The starting design is a 77-residue minibinder that lays two helices and their connecting loop against a CdiI immunity protein domain-containing protein from Paenibacillaceae. Nothing here is measured: all structures and binding effects are a model's predictions.

Target: MEDNKYPENYFEHYIVCFFSTDQTPDEAGFQKLARLYLDLEGLTTFSELINEIQLIKENNDWSYFEKGTKDFEINLGTVEFKKMAEVAIKVFKDLS

Starting design: SREEILKRLLEIIVPFPPKMKSSKQRRARLKVIAKGYKKINAILDEYEAGGLSEDELDKKVEEVLNEVTDEIKEILQ

On the binder's first helix, L10 and V14 cover target C17 and L40. The loop passes target N9 and Y10, while the second helix sets L30 against target F19 and F72, flanked by salt bridges. Each mutant is compared with the parent sequence, the best design so far.

Q: Take I to L at position 13, V to H at 14, Y to F at 37 and N to Q at 41. Binder I13 and V14 touch target C17, Y37 hydrogen-bonds to target F19 and D22, and N41 has no steady partner. Are these mutations worth keeping?

A: Yes, predicted binding improves greatly, and this becomes the parent sequence. In a shifted pose, H14 adds a hydrogen bond to target H13, L13 disengages and F37 rests on target S20. Q41 bonds to the backbone of target F19 and S20, perhaps replacing the tyrosine's polar role, though no mutation can be credited alone.

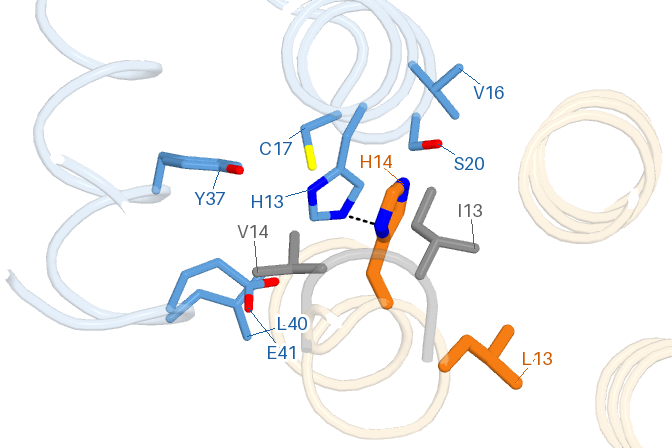
V to H at 14 and I to L at 13 near target H13 and C17, with old side chains gray, new ones orange and target residues blue. The close-ups each come from a single predicted structure, whose polar contacts are dashed; the description keeps to bonds found in a majority of the models.

Q: Binder E11 touches target L40, H14 bonds to target H13, and K38 pairs with target E73. Should E to F at position 11, H to Y at 14 and K to E at 38 go forward?

A: No, they severely undermine modelled binding, and no reliable pose emerges. Glutamate may repel target E73, and tyrosine may fit histidine's site poorly.

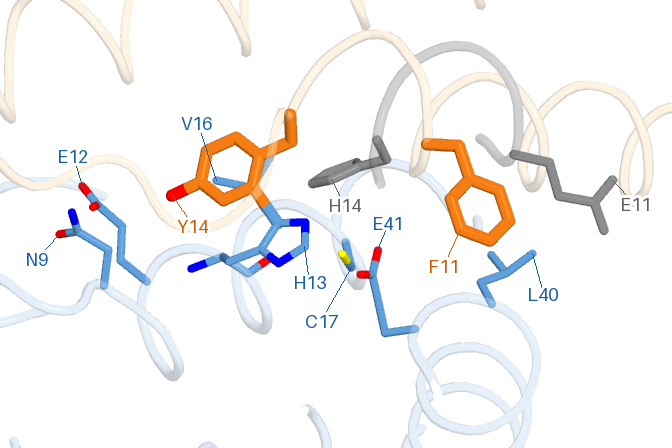
H to Y at 14 and E to F at 11, with target H13 and L40.

Q: L to F at position 6 and H to Q at 14 replace residues touching target T21 and H13, respectively. Recognition would change: true?

A: True, it is predicted to be much worse. F6 meets target S20, but Q14 holds nothing steadily, suggesting that polarity alone cannot replace histidine's ring.

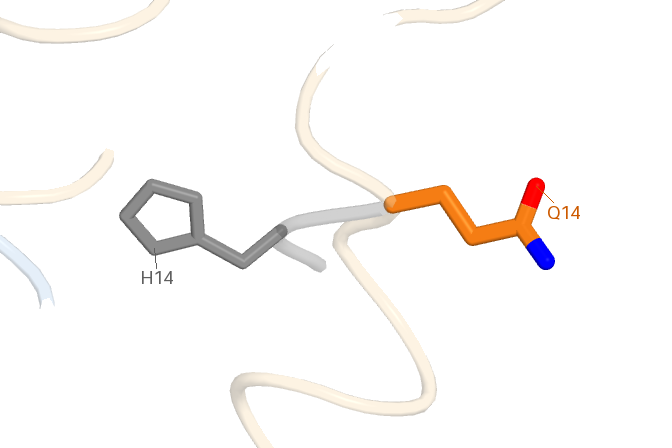
H to Q at 14, with the old binder laid onto the new pose.

Q: Consider R to F at position 2, H to Y at 14 and F to I at 37, which currently contact target D22, H13 and S20, respectively. Does this mutant at least match the parent sequence?

A: No, it is predicted to fall far short. I37 adds target F19, but F2 forfeits a salt bridge, and Y14 lies against target C17 and L40 without hydrogen bonds. Packing apparently fails to repay the polar losses.

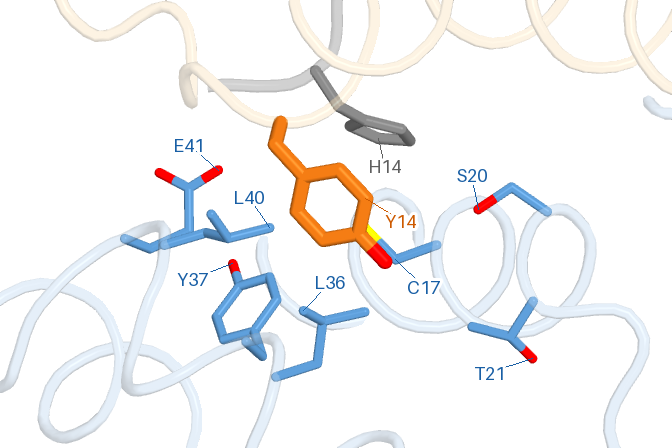
H to Y at 14, with target C17 and L40.

Q: Binder L10 covers target C17, L36 and L40, loop residue F16 meets target Y10 and H13, and F37 touches target S20. Do L to K at position 10, F to R at 16 and F to V at 37 make the binder stick better?

A: No, computed binding is far worse, with no dependable pose. Burying charges where hydrophobic groups sat is probably costly.

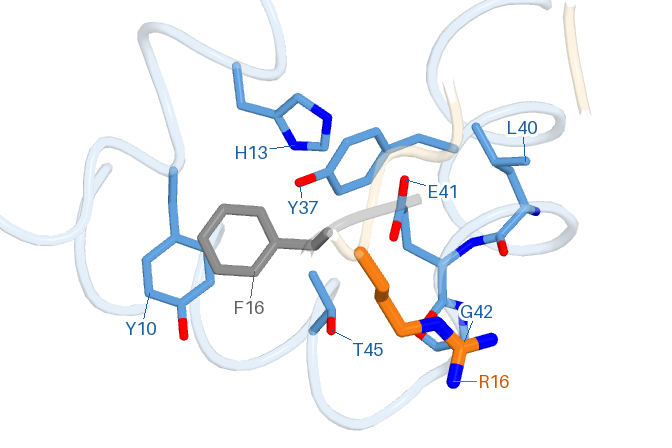
F to R at 16, laid onto the earlier pose near target Y10 and H13.

Q: On the second helix, R27 forms salt bridges with target E12 and D71, and A34 touches target F72. Are R to K at position 27 and A to V at 34 worth adopting?

A: No, predicted binding declines sharply. V34 meets target F19, while K27 loses both bridges. Arginine's broader charged group may be needed to span the two acids.

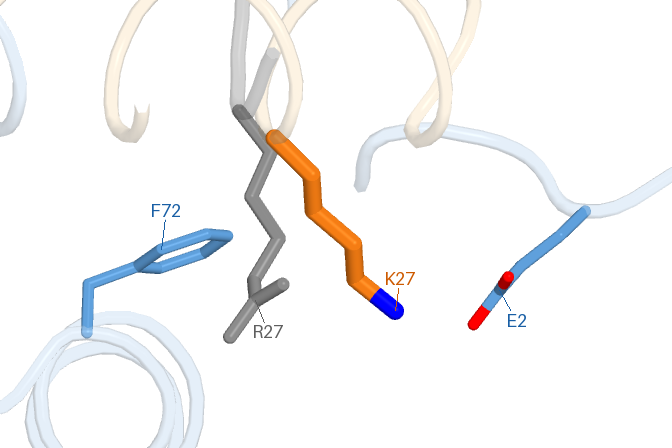
R to K at 27 near target E2 and F72, with the old binder laid onto the new pose.

Q: Binder K19, in the loop, has no steady partner, while K38 contacts target F19 and E73. Should K to N at position 19 and K to R at 38 go forward?

A: Yes, they boost modelled binding and join the parent sequence. N19 stays free. R38 keeps the salt bridge to target E73 and adds a hydrogen bond to the backbone of target F72, a plausible source of the gain.

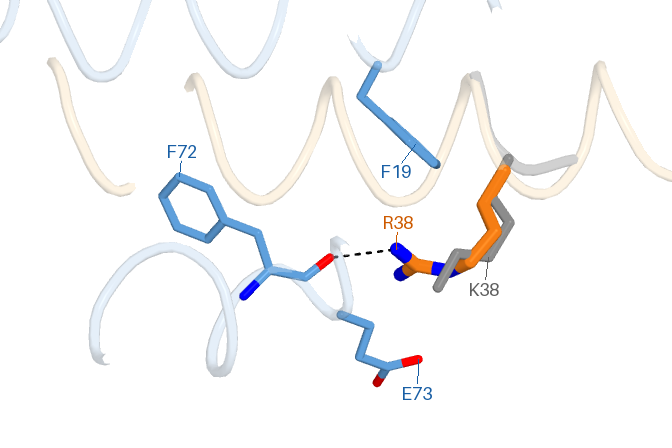
K to R at 38, with target F19, F72 and E73.

Q: Take E to L at position 11, P to Q at 15, F to Y at 16 and I to M at 33. Binder E11 and P15 touch target L40, F16 nestles against target Y10, and I33 grazes target V16. Recognition would hold steady: true?

A: Not true, it is predicted to suffer badly. The pose moves, Q15 and Y16 disengage, and L11 and M33 make only glancing contact. Losing proline's rigidity or adding a hydroxyl may unseat the loop.

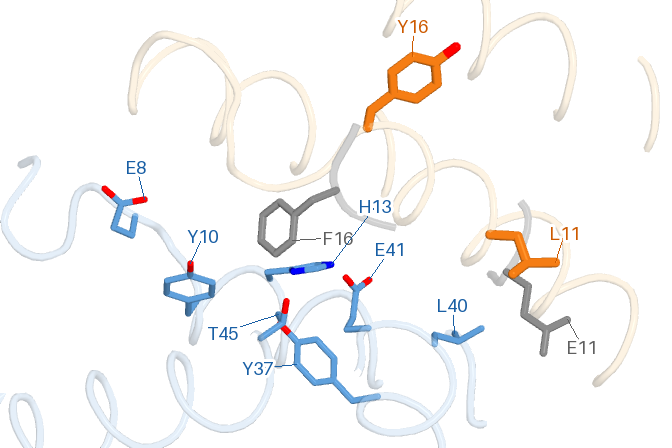
F to Y at 16 and E to L at 11, with target Y10 and L40.

Q: Binder F16 contacts target Y10 and T45, A34 brushes target F72, and F37 meets target S20. With F to N at position 16, A to I at 34 and F to Y at 37, is the mutant as good as the parent sequence?

A: No, its predicted binding is far weaker. In an altered pose, I34 reaches target F72 and I74 and Y37 meets target F19, but N16 scarcely engages. Asparagine probably cannot fill the ring's space.

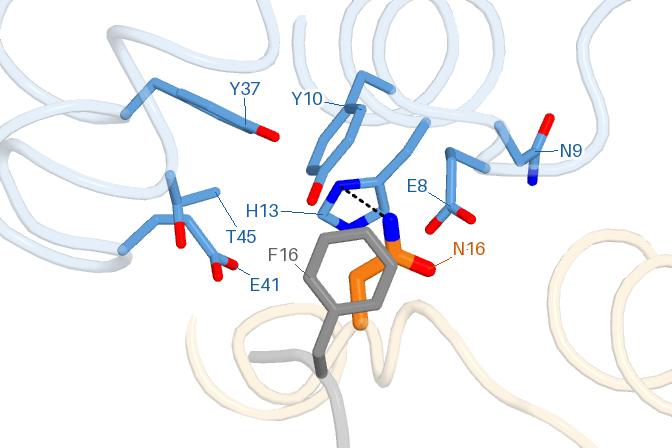
F to N at 16, with target Y10, H13 and E41.

Q: Binder K7 touches target L36, S22 is free, and Q41 bonds to the target backbone. Do K to I at position 7, S to F at 22 and Q to L at 41 tighten the grip?

A: No, the computed grip is much looser. I7 and F22 find no lasting partner. L41 still touches target D22 but lacks glutamine's hydrogen-bonding amide, a likely cost.

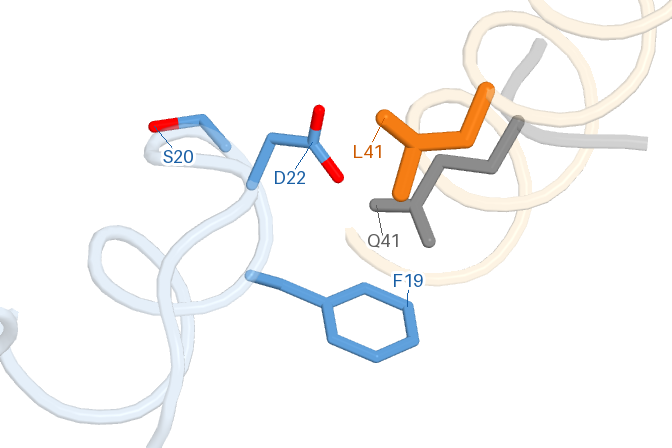
Q to L at 41, with target F19, S20 and D22.

Q: Binder S22 is free, while R38 and Q41 both bond to the target backbone. Are S to N at position 22, R to K at 38 and Q to R at 41 worth keeping?

A: No, predicted binding drops steeply. N22 stays free and R41 gains a salt bridge with target D22, but bonds to the backbone of target S20 and F72 vanish. These may matter more than another charge pair.

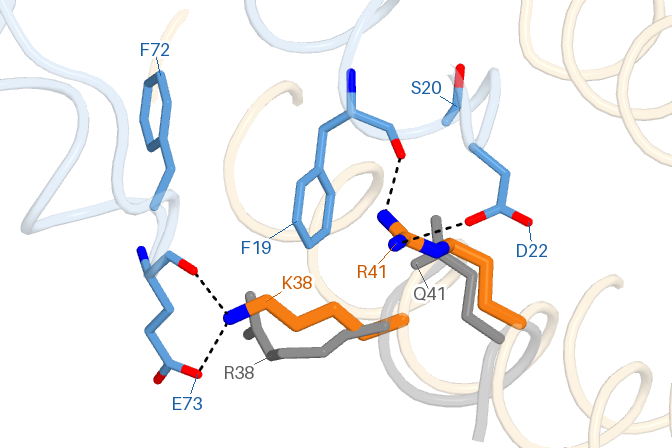
R to K at 38 and Q to R at 41, with target S20, D22 and F72.

Q: Binder S23, starting the second helix, contacts target N4 and P7, while binder E4 and L57 have no steady partners. Should E to A at position 4, S to K at 23 and L to R at 57 advance?

A: Yes, modelled binding improves, and all three enter the parent sequence. K23 forms a salt bridge with target D3 and hydrogen bonds to target Y64 and the backbone of target K5. Its reach and charge probably help, though A4 and R57, still out of contact, could contribute indirectly.

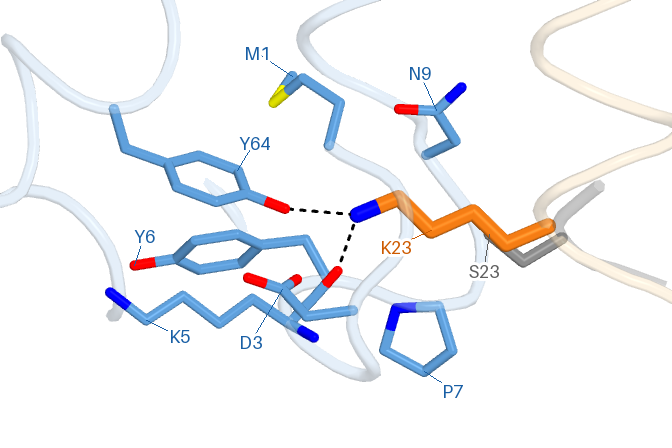
S to K at 23, with target D3, K5 and Y64.

Q: K to L at position 31 and F to I at 37 replace a salt-bridge partner of target D71 and a ring on target S20. Recognition would change: true?

A: True, it is predicted to weaken greatly. L31 keeps its packing but loses the bridge, I37 adds target F19, and H14 loses hydrogen bonds. The lost polar contacts may be responsible.

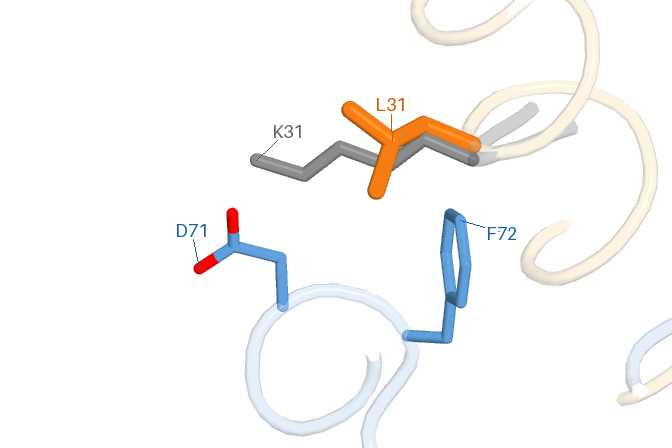
K to L at 31, with target D71 and F72.

Q: Consider H to R at position 14, K to S at 23, A to K at 28 and A to N at 34. Binder A28 is free, while H14, K23 and A34 contact target S20, D3 and F19, respectively. Does this mutant measure up to the parent sequence?

A: No, it fares far worse in prediction and has no trustworthy pose. Arginine may overfill histidine's site, but there are no contacts to confirm this.

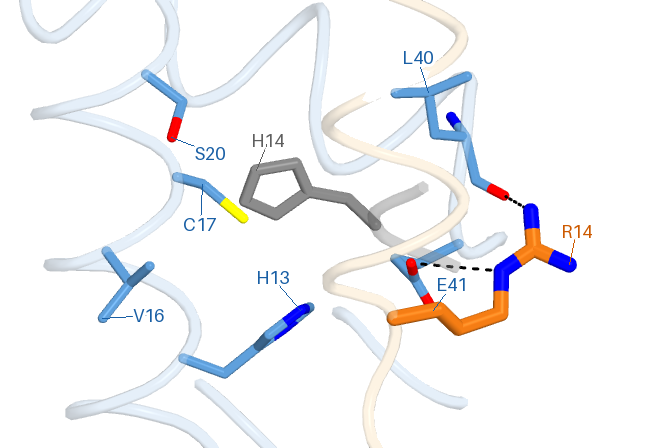
H to R at 14, with target H13, C17 and S20.

Q: Binder E11 touches target L40, L30 lies on target E12, V16 and F72, and A34 and Q41 contact target F19. Do E to D at position 11, L to E at 30, A to I at 34 and Q to S at 41 strengthen binding?

A: No, expected binding is much weaker. I34 gains packing, but the shorter D11 and S41 largely lose touch. E30 sits near target E12, where repulsion is likely.

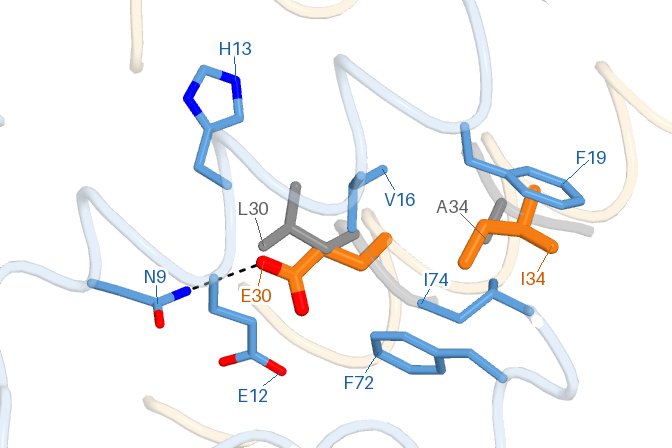
L to E at 30 and A to I at 34, with target E12, V16 and F72.

Q: Take L to W at position 10, K to N at 31, F to Y at 37 and R to K at 38, now contacting target L36, D71, S20 and E73, respectively. Are they worth adopting?

A: No, predicted binding falls heavily. W10 packs more widely and Y37 bonds to target F19, yet N31 loses its salt bridge and K38 the bond to target F72. Extra bulk seemingly cannot compensate.

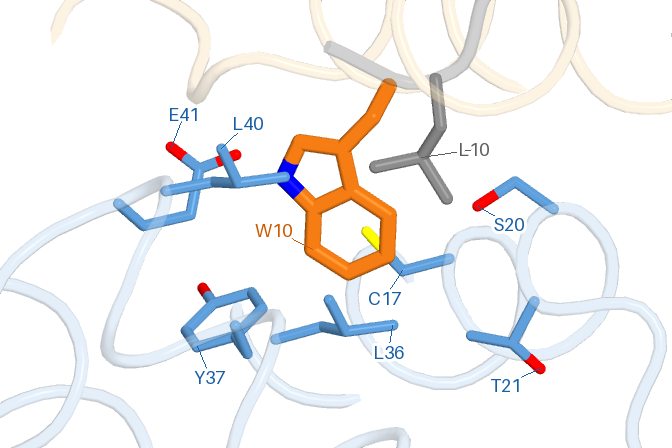
L to W at 10, with target C17, L36 and L40.

Q: Binder P15 rests on target L40, and R29 has no steady partner. Should P to Q at position 15 and R to I at 29 go forward?

A: No, they strongly undermine computed binding. Neither new residue engages, and H14 trades contacts with target H13, V16 and C17 for a bond to target E41. Proline may hold its neighbor in place.

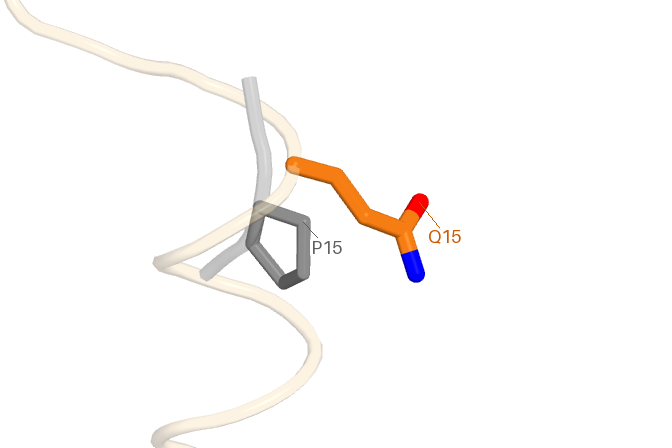
P to Q at 15, with the old binder laid onto the new pose.

The best design combines the first, seventh and twelfth mutants. It has a confidently modelled interface and is predicted to bind far better than the start.

Final design: SREAILKRLLEILHPFPPNMKSKKQRRARLKVIAKGFRKIQAILDEYEAGGLSEDERDKKVEEVLNEVTDEIKEILQ

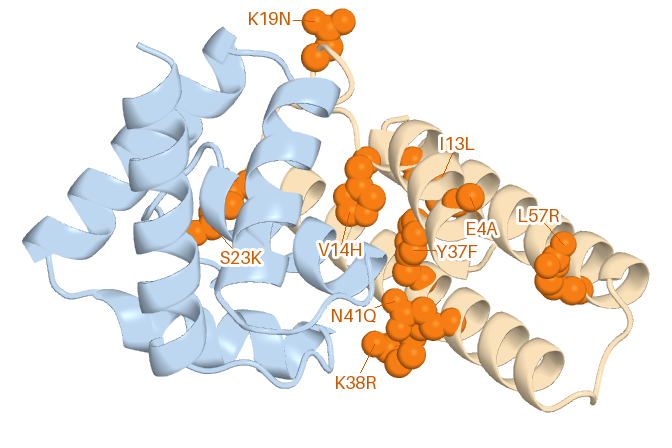
The final complex, with the target pale blue, the binder pale orange and side chains that differ from the start as orange spheres.

Along the first helix and loop, the predictions favor hydrophobic L10 over target C17, L36 and L40, a compact hydrogen-bonding ring in H14, rigid P15, and aromatic F16 beside target Y10. On the second helix, they favor nonpolar L30, small A34 and aromatic F37, with positive K23, R27, K31 and R38 facing the target acids D3, E12, D71 and E73. Binder R38 and Q41 also supply hydrogen bonds to the target backbone.

Because the mutations come in groups, these preferences are inferences. Still, the predictions argue against replacing binder positions 14 to 16, putting charge at 10 or 30, enlarging 34, or trading well-placed polar contacts for bulk.